# Reading an Antibody Interface on a HigA-Family Protein

## The surface under the antibody

The antibody covers a patch built mostly from helices, with a loop running between two of them. Nonpolar side chains sit among charged ones there, so a binder must bury greasy surface and also answer charges of both signs. The target is a HigA-family addiction module antidote protein from Pseudomonadota. Antidotes of this kind are best known for neutralizing a partner toxin.

Target sequence: MTMHNPPHPGEFIREVYLKPHGITGRALAGKLGVAPSTLNRVLKGTSGISSEMALRLSKTLGRSPESWMAIQDQYELWQARRTIDLDTVEKIEFDTA

The binder is an antibody Fv, a heavy-chain variable domain paired with a light-chain one. Residues are numbered sequentially along each chain.

Starting antibody: VH: QVQLVQSGAEVKKPGSSVKVSCKASGGSLRKSFVSWVRQAPGQGLEWMGWIYPKFGDTNYAQKFQGRVIITADESSNTAYMELNSLKSEDTAVYYCAKNSFDDDDDVDVPATETLNIWGQGTMVTVSS VL: DIVLTQTPLSLPVSLGDQASISCRSSQSAENDFGVTLLHWYLQKPGQSPKLLIYKVSNRASGVPDRFSGSGSGTDFTLKISRVEAEDLGVYFCSQTQLPAIVTFGAGTKLELK

Modelled complex:
Amino acid sequence: MTMHNPPHPGEFIREVYLKPHGITGRALAGKLGVAPSTLNRVLKGTSGISSEMALRLSKTLGRSPESWMAIQDQYELWQARRTIDLDTVEKIEFDTA
Amino acid sequence: QVQLVQSGAEVKKPGSSVKVSCKASGGSLRKSFVSWVRQAPGQGLEWMGWIYPKFGDTNYAQKFQGRVIITADESSNTAYMELNSLKSEDTAVYYCAKNSFDDDDDVDVPATETLNIWGQGTMVTVSS
Amino acid sequence: DIVLTQTPLSLPVSLGDQASISCRSSQSAENDFGVTLLHWYLQKPGQSPKLLIYKVSNRASGVPDRFSGSGSGTDFTLKISRVEAEDLGVYFCSQTQLPAIVTFGAGTKLELK
């Protein structure tokens, strides 16, 4: 059974905001007020987005900063679930009875 | 060579809902904007919203926010548009269209920034 | 909100005439990144719309060179150098805003006198 791989925030930015509108990464970096190399690492998927970047993306492209961070969180949780063994991690019961 | 085939005409009563399907063949909907556009009889075109199926991301025109739900099923390569709380003013032909640019690797200039592939349309009539 | 105003709403022609259709946007159609996503569609009677011109002046695949688009800012024009019977129908301009939000003009009906 194959599950959907949530997108890295960089893929999301490229496919929803850049490609359909003919916008370059350099042009977006200019609007965000960041170095082109900083944005390029996000777009290529080699870096995630910080809280500061989420605020900048929200102002320039819209959506809430929380929604930008959620894209990052969903991607990272999916990656972690594939690599982390939870079989040895113990559940603690918080019982009121 | 992508084709979009929509479900058949429907007659609905006010207050009910309609769900129109849009099945793609000859290509995948997954990496494209699938838009829904309607046209009331004798009237112009009205964009309702889109879905990007790979991400499950949607965007709705303000007029339809709260009444429209656009979904996609990747396994059947089909998009759906559901319109709730129907009124007589919702009588129209409903089109699906791909709001995508060309899927080539070097997207420099594209017909793909447009609605360049359209379904045949689905007539929805709302009457008492 | 963007409003696209097309003039005329109806354009009666004889075959062989030159036709000119105007589309005026309530705001500049050039987005903040310097890209103008202004497009033209033709809907022939009983058919789905078809893309004619994208990004102001680029003809879509298979569109004859008698169709041309021009304009900038708020004012755009579609021209047909010699109208043929297959060109009859309703012409719509559209404008795309980020992210992929589409607005249509009310349409211009090209019809025989």
């Amino acid at each position: 059974m194959t599950m959907h791989n949530p997108p890295h925030p960089g893929e999301f930015i490229r496919e929803v905001y850049l490609k359909p509108h003919g916008i370059t990464g350099r042009a977006l970096a200019g609007k965000l007020g960041v170095a082109p190399s900083t944005l390029n690492r996000v777009l290529k998927g080699t870096s995630g987005i910080s809280s500061e970047m989420a605020l900048r993306l929200s102002k320039t492209l819209g959506r809430s900063p929380e929604s930008w961070m959620a894209i990052q969180d969903q991607y990272e949780l999916w990656q972690a679930r594939r690599t982390i063994d939870l079989d040895t991690v113990e559940k603690i019961e918080f019982d009121t009875a | 060579q992508v084709q979009l085939v929509q479900s058949g005409a429907e007659v609905k009563k006010p207050g009910s809902s309609v769900k129109v399907s849009c099945k793609a063949s000859g290509g995948s909907l997954r990496k494209s904007f699938v838009s829904w556009v309607r046209q009331a009889p004798g009237q112009g075109l009205e964009w309702m919203g889109w879905i990007y199926p790979k991400f499950g991301d949607t965007n709705y025109a303000q007029k339809f926010q709260g009444r429209v739900i656009i979904t996609a099923d990747e396994s059947s390569n089909t998009a759906y548009m559901e319109l709730n709380s129907l009124k007589s003013e919702d009588t129209a032909v409903y089109y699906c269209a791909k709001n995508s640019f060309d899927d080539d690797d070097d997207v420099d200039v594209p017909a793909t920034e447009t609605l360049n592939i359209w379904g045949q349309g689905t007539m929805v009539t709302v009457s008492s | 909100d963007i409003v696209l105003t097309q003039t005329p709403l109806s354009l009666p022609v004889s075959l062989g005439d030159q036709a000119s259709i105007s589309c005026r946007s309530s705001q500049s159609a050039e987005n903040d990144f310097g890209v103008t996503l202004l497009h033209w569609y033709l809907q022939k009677p009983g058919q789905s719309p078809k893309l004619l011109i994208y990004k102001v002046s680029n003809r879509a695949s298979g569109v004859p060179d008698r169709f041309s688009g021009s304009g900038s800012g708020t004012d755009f024009t579609l021209k047909i150098s010699r109208v043929e019977a297959e060109d009859l129908g309703v012409y719509f301009c559209s404008q795309t805003q980020l992210p992929a939000i589409v607005t249509f003009g009310a349409g211009t009906k090209l019809e025989l006198k």

On the target, one helix offers E11, F12, E15, V16, Y17 and K19. The loop after it carries P20, H21, G22, I23 and T24, and the next helix presents R26, A27, L28 and K31. In the starting design, heavy-chain F55 lay against P7, E11, F12, E15 and V16, while heavy-chain K54 and D57 formed salt bridges with target E11 and R63. Light-chain F33 covered I23, A27, L28 and K31, and light-chain L98 and P99 sat over H21, I23 and Y17.

The structures and the effects on binding described here were all computed; none was measured in an experiment.

Each mutant below was built on the reference, meaning the best design up to that point.

## The two CDR3 loops

The first mutant combined heavy-chain E113L with light-chain L98H and P99W. In the reference, E113 rested on target P20, L98 on H21 and I23, and P99 on Y17. The trio was predicted to weaken binding by a large margin, so the reference stayed as it was. L113 still touched P20, and W99 kept Y17 while adding a backbone hydrogen bond to H21. H98, however, only grazed H21 and no longer reached I23, and heavy-chain F33 lost V16. Swapping a nonpolar leucine for a more polar histidine may have cost nonpolar contact, but the three mutations cannot be separated.

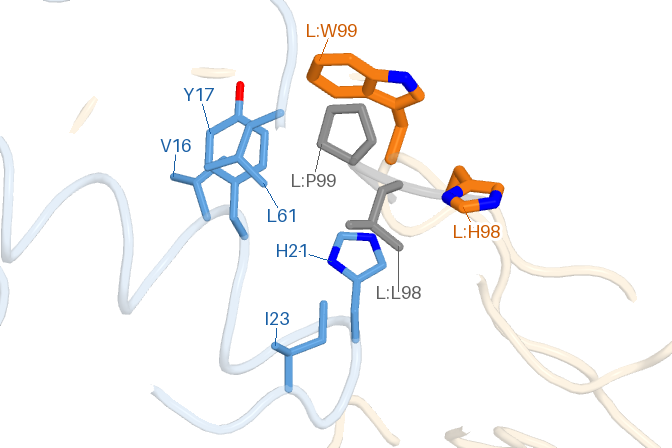
Light-chain P99W and L98H near target V16, Y17, H21, I23 and L61, with the old side chains in gray, the new ones in orange and the target's residues in blue. These views use one predicted model apiece and draw its polar contacts as dashes; the text counts only contacts that most of the models share.

The next mutant joined heavy-chain G56A, in CDR2, and D104P, in CDR3, with light-chain V102E, in CDR3. None of the three original residues had a steady contact with the target. Together they were predicted to strengthen binding, and all three were carried into the reference. A56 came just within reach of M3, while P104 and E102 still had no steady contact. Elsewhere, the backbones of heavy-chain A111 and target K19 became hydrogen-bonded. That new bond may have helped, but nothing shows which mutation mattered.

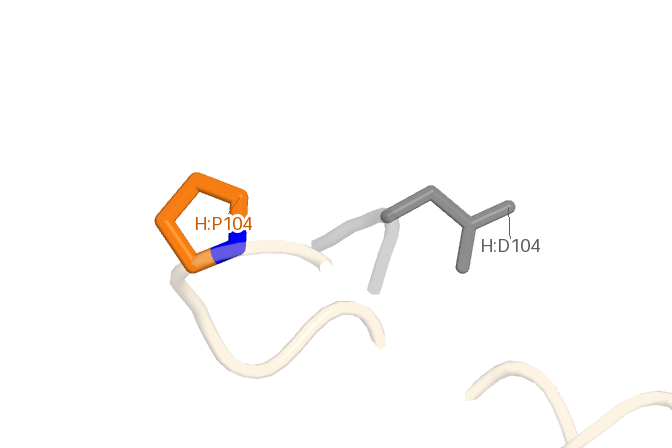
Heavy-chain D104P, with the old binder laid over the new pose and no target residue close enough to be drawn.

## Light-chain CDR1 and its CDR3 neighbors

Light-chain F33S came next, on its own. F33 covered I23, A27, L28 and K31, a broad contact across the target's loop and second helix. The mutant ranked worse in the calculation, and F33 was kept. S33 still touched I23 and hydrogen-bonded to the backbone of T24, but A27, L28 and K31 were no longer covered. Nearby, light-chain N31 gained a hydrogen bond to the backbone of H21, and D32 formed a salt bridge with K31. The likely reason is size: serine is too small to replace the nonpolar contact of a phenylalanine, even with new polar bonds around it.

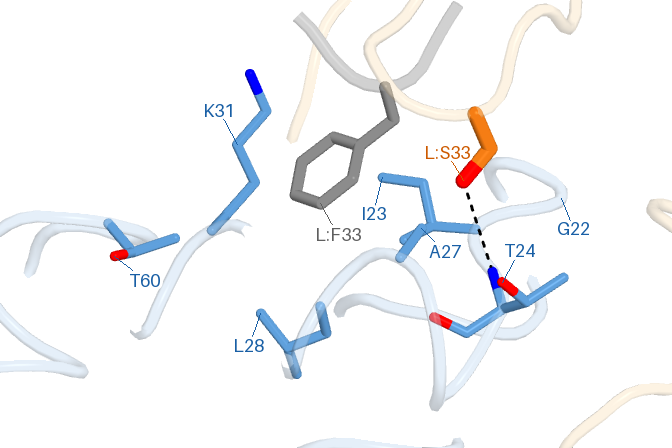
Light-chain F33S beside target G22, I23, T24, A27, L28, K31 and T60.

The following mutant carried heavy-chain P110L and A111K together with light-chain P99L. In the reference, P110 sat against G22, A111 contacted K19 and shared the backbone hydrogen bond with it, and P99 lay on Y17. The calculation disfavored the combination, and none of it was kept. L110 moved onto L18 and K19, L99 held on to Y17, and K111 had no steady contact. One plausible cost is charge, since A111K brought a positive side chain to a spot that had been touching the positively charged K19. The data do not isolate that effect.

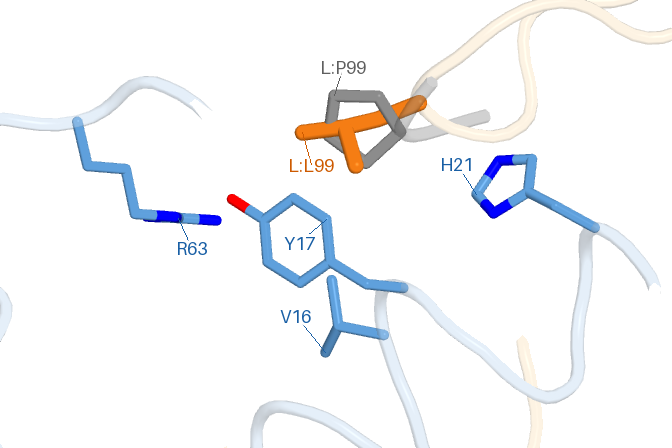
Light-chain P99L with target V16, Y17, H21 and R63.

Light-chain L98Y then tested a larger, aromatic side chain where L98 had rested on H21 and I23. This single mutation was predicted to diminish binding severely, and L98 stayed. Y98 in fact touched more of the target, reaching Y17, H21 and L61 and hydrogen-bonding to the backbone of L61. In exchange, the contact with I23 disappeared, light-chain P99 came off Y17, and the backbone bond between heavy-chain A111 and K19 was lost. The bulkier residue probably disturbed its neighbors, though the contacts alone do not fully explain so large a drop.

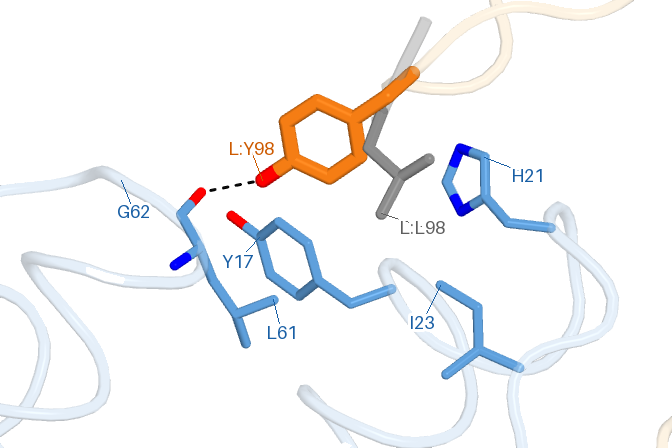
Light-chain L98Y with target Y17, H21, I23, L61 and G62.

Light-chain N31M replaced a polar residue in CDR1 that only brushed I23. It was predicted to weaken binding, and N31 remained in the reference. M31 made no steady contact of its own, yet light-chain D32 gained contact with K31 and P99 gained contact with V16. The contacts do not account for the result.

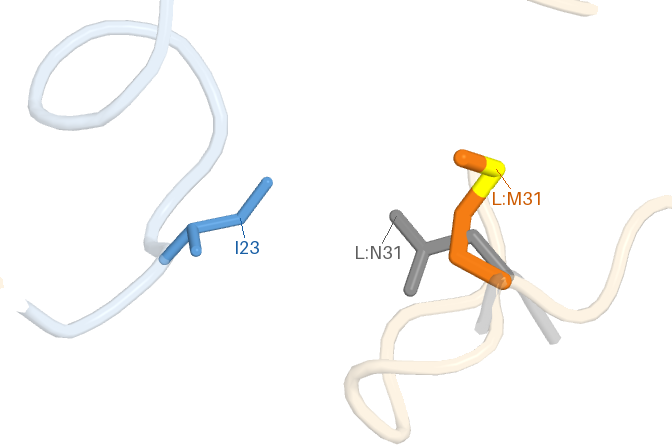
Light-chain N31M near target I23.

## Heavy-chain CDR1 and the tip of light-chain CDR3

Heavy-chain F33Y changed a CDR1 residue that sat against V16 and P20. The mutation adds a single hydroxyl group to the ring. Binding was predicted to be strongly impaired, and F33 was retained. The model did not settle on a reliable placement of the antibody, so the new contacts cannot be read. A polar group in a nonpolar spot is one possible cause.

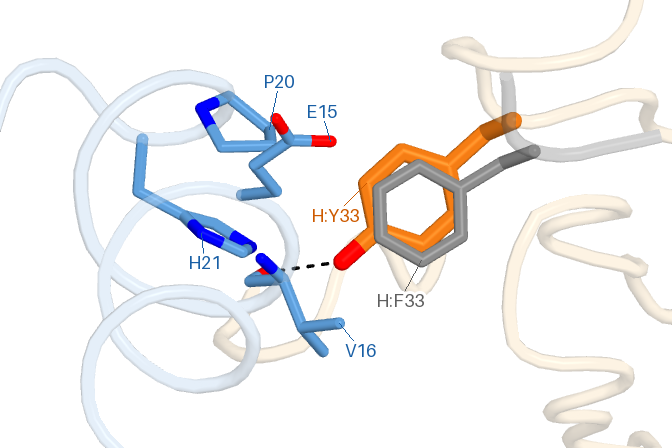
Heavy-chain F33Y by target E15, V16, P20 and H21.

Light-chain A100M lengthened a side chain in CDR3. A100 had offered only a backbone hydrogen bond to H21. The mutant was favored by the calculation and became the new reference. M100 kept that backbone bond and added contact with P20. This fits simple chemistry, in which a longer, nonpolar side chain can cover a proline that alanine is too short to reach.

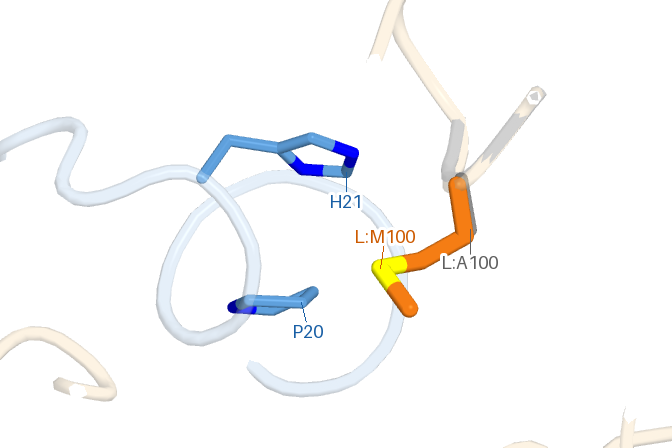
Light-chain A100M with target P20 and H21.

At the neighboring position, light-chain P99G removed the side chain that rested on Y17. The predicted effect was a large loss of binding, and P99 was kept. G99 made a backbone hydrogen bond to H21, and M100 gained contact with H21, but Y17 was left uncovered. Light-chain L98 also lost I23, and heavy-chain P104 lost a backbone hydrogen bond to K19. Glycine has no side chain to lay on Y17 and is more flexible than proline, and either could be part of the reason.

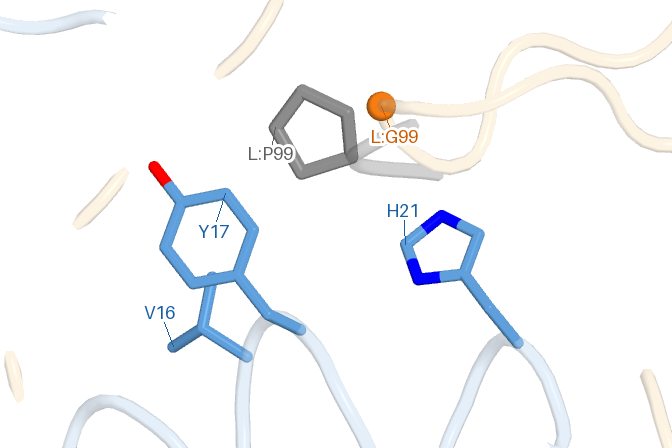
Light-chain P99G with target V16, Y17 and H21.

Light-chain Q97R placed a positive charge where Q97 had only grazed H21. The mutant ranked about level with the reference, so Q97 stayed. R97 likewise only grazed H21. On the heavy chain, P104 lost its backbone bond to K19, and V107 lost its contacts with R14 and L43. Why those losses left the predicted ranking unchanged is not clear from the contacts.

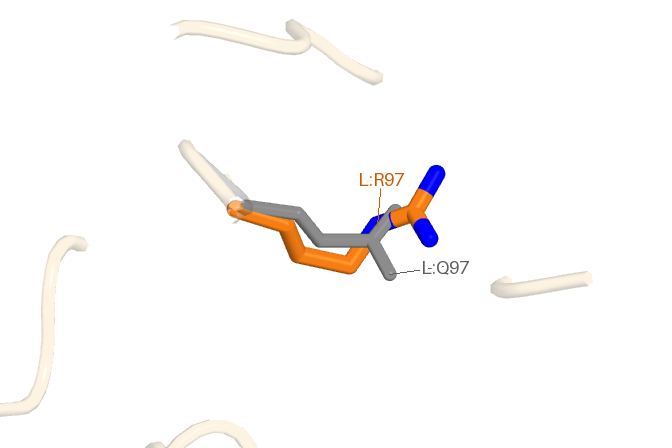
Light-chain Q97R, with no target residue close enough to be drawn.

## Heavy-chain CDR3 and the loops around it

Heavy-chain P110H altered the residue resting on G22. Predicted binding was essentially unchanged, and P110 was retained. H110 had no steady contact, heavy-chain Y52 no longer lay against E15, and P104 and V107 lost their contacts with K19 and R14. The contact with G22 seems to contribute little, at least in this calculation.

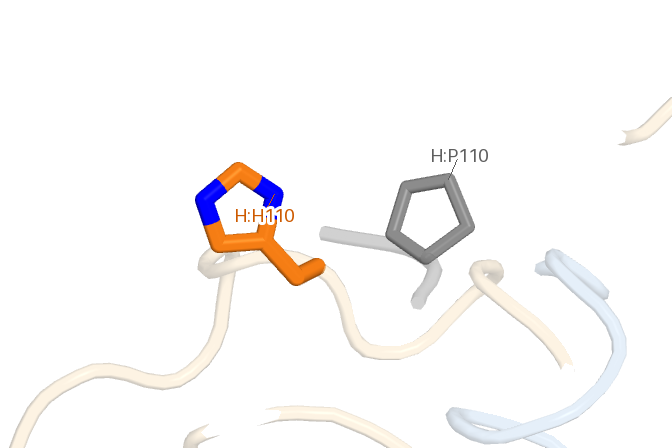
Heavy-chain P110H, with the old binder laid over the new pose and no target residue close enough to be drawn.

The next mutant united heavy-chain Y52S, in CDR2, with D105E and V107W, both in CDR3. Y52 hydrogen-bonded to E15 and lay against it, D105 just reached R14, and V107 touched R14 and L43. The trio was predicted to impair binding, and the reference did not change. S52 merely grazed V16, and E105 had no steady contact. W107 formed a backbone-to-backbone hydrogen bond with G25 but left R14 and L43. The short serine's loss of E15 is a reasonable suspect, though the three changes were never tried apart.

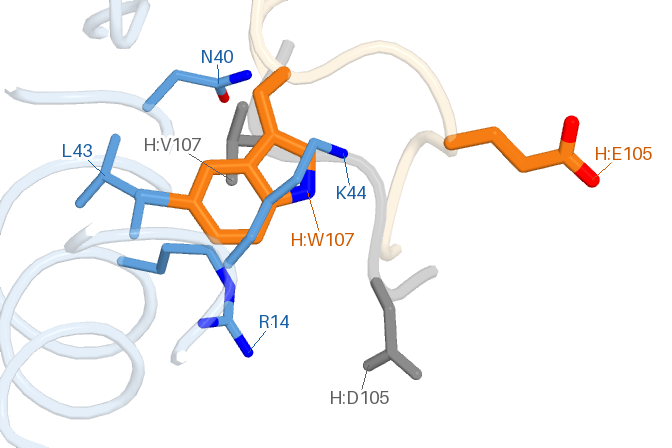
Heavy-chain V107W and D105E near target R14, N40, L43 and K44.

Another heavy-chain trio followed: F33P in CDR1, F55Y in CDR2 and D103E in CDR3. F33 contacted V16 and P20, F55 covered P7, E11, F12, E15 and V16, and D103 formed a salt bridge with K19 despite having the like-charged E15 nearby. The combination ranked far worse in the calculation and was not carried forward. Y55 kept all of its contacts and added a hydrogen bond to E11. P33, by contrast, touched nothing steadily, and E103 lost its salt bridge while remaining near E15. Those two losses are the likelier causes, but their shares cannot be separated.

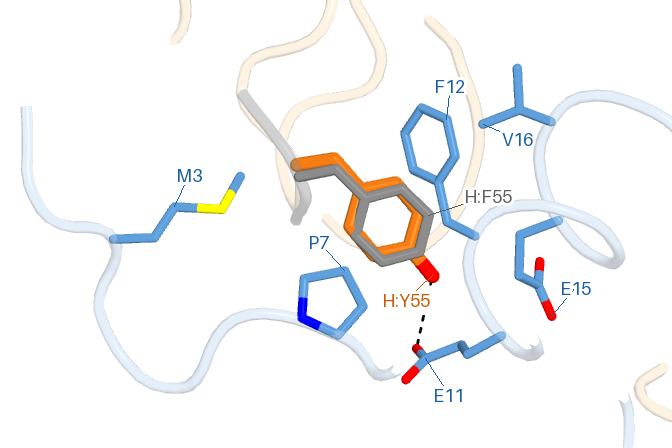
Heavy-chain F55Y with target M3, P7, E11, F12, E15 and V16.

Heavy-chain L115E exchanged a nonpolar residue for an acidic one in a part of CDR3 with no steady target contact. It was predicted to improve binding, and E115 entered the reference. The new residue did not touch the target either. Around it, W50 gained V16, F101 gained K19, and D102 gained a backbone hydrogen bond to K19, while P104 and A111 lost their backbone bonds to K19 and V107 lost R14. Any benefit was therefore probably indirect, and this exchange of contacts does not clearly explain it.

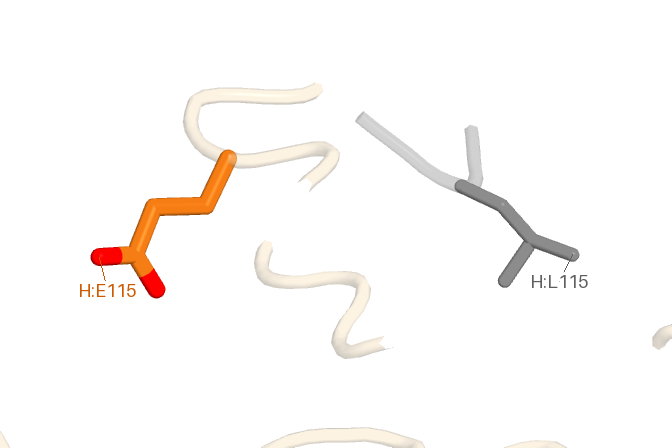
Heavy-chain L115E, with the old binder laid over the new pose and no target residue close enough to be drawn.

## Light-chain F33 over the second helix

Light-chain F33H returned to the residue covering I23, A27, L28 and K31, this time with a smaller, more polar ring. The mutant was predicted to weaken binding, so F33 stayed. H33 held I23, A27 and K31 but lost L28. Light-chain N31 gained a hydrogen bond to the backbone of H21, while D32 lost its backbone bond to K31. As with serine, the replacement probably gave up nonpolar contact that polar bonds nearby did not repay.

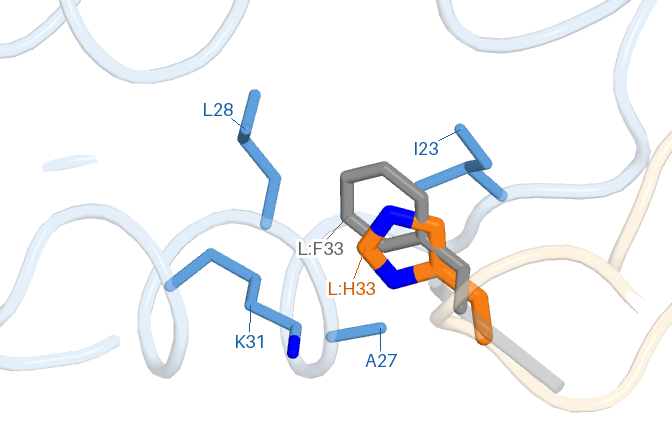
Light-chain F33H with target I23, A27, L28 and K31.

The best design overall carries heavy-chain G56A, D104P and L115E and light-chain V102E and A100M. It is predicted to bind far better than the starting antibody.

Final antibody: VH: QVQLVQSGAEVKKPGSSVKVSCKASGGSLRKSFVSWVRQAPGQGLEWMGWIYPKFADTNYAQKFQGRVIITADESSNTAYMELNSLKSEDTAVYYCAKNSFDDPDDVDVPATETENIWGQGTMVTVSS VL: DIVLTQTPLSLPVSLGDQASISCRSSQSAENDFGVTLLHWYLQKPGQSPKLLIYKVSNRASGVPDRFSGSGSGTDFTLKISRVEAEDLGVYFCSQTQLPMIETFGAGTKLELK

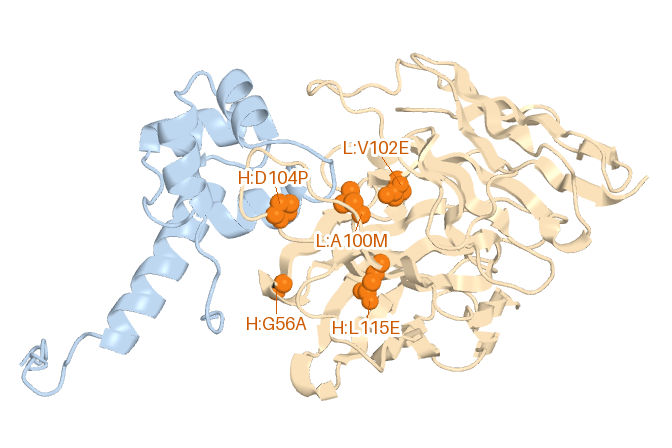
The whole final complex, with the target in pale blue, the binder in pale orange and the side chains that differ from the start shown as orange spheres.

## What this target wants from a binder

The predictions favor nonpolar side chains over the target's first helix and the loop that follows it. Heavy-chain F33 belongs against V16 and P20, where even tyrosine was strongly disfavored. Heavy-chain F55 covers the widest stretch of that helix. Tyrosine kept those contacts, but it was tried only in company, so its own effect is unknown.

On the light chain, position 33 calls for a large, nonpolar aromatic over I23, A27, L28 and K31, since serine and histidine both ranked worse. Position 98 favors leucine over tyrosine, a warning that more contacts need not mean better predicted binding. Position 99 favors proline over glycine; leucine and tryptophan there kept Y17 but appeared only in disfavored combinations. At position 100, methionine's reach to P20 was favored over alanine. N31 was preferred to methionine, for reasons the contacts leave open.

Charges should oppose the target's own. Heavy-chain K54 pairs with E11, D57 with R63, and D103 with K19, although the first two were never varied and D103 was changed only alongside other residues. A positive side chain facing K19 looks unwise, with the same caution. Heavy-chain Y52, which bonds to E15, also seems worth keeping, though it too was tested only in a group.

Some positions mattered less or acted at a distance. Light-chain Q97R and heavy-chain P110H changed little, while heavy-chain L115E was favored without touching the target. The predictions therefore favor guarding the nonpolar core first, matching charges around it, and testing combined mutations one at a time before crediting any of them.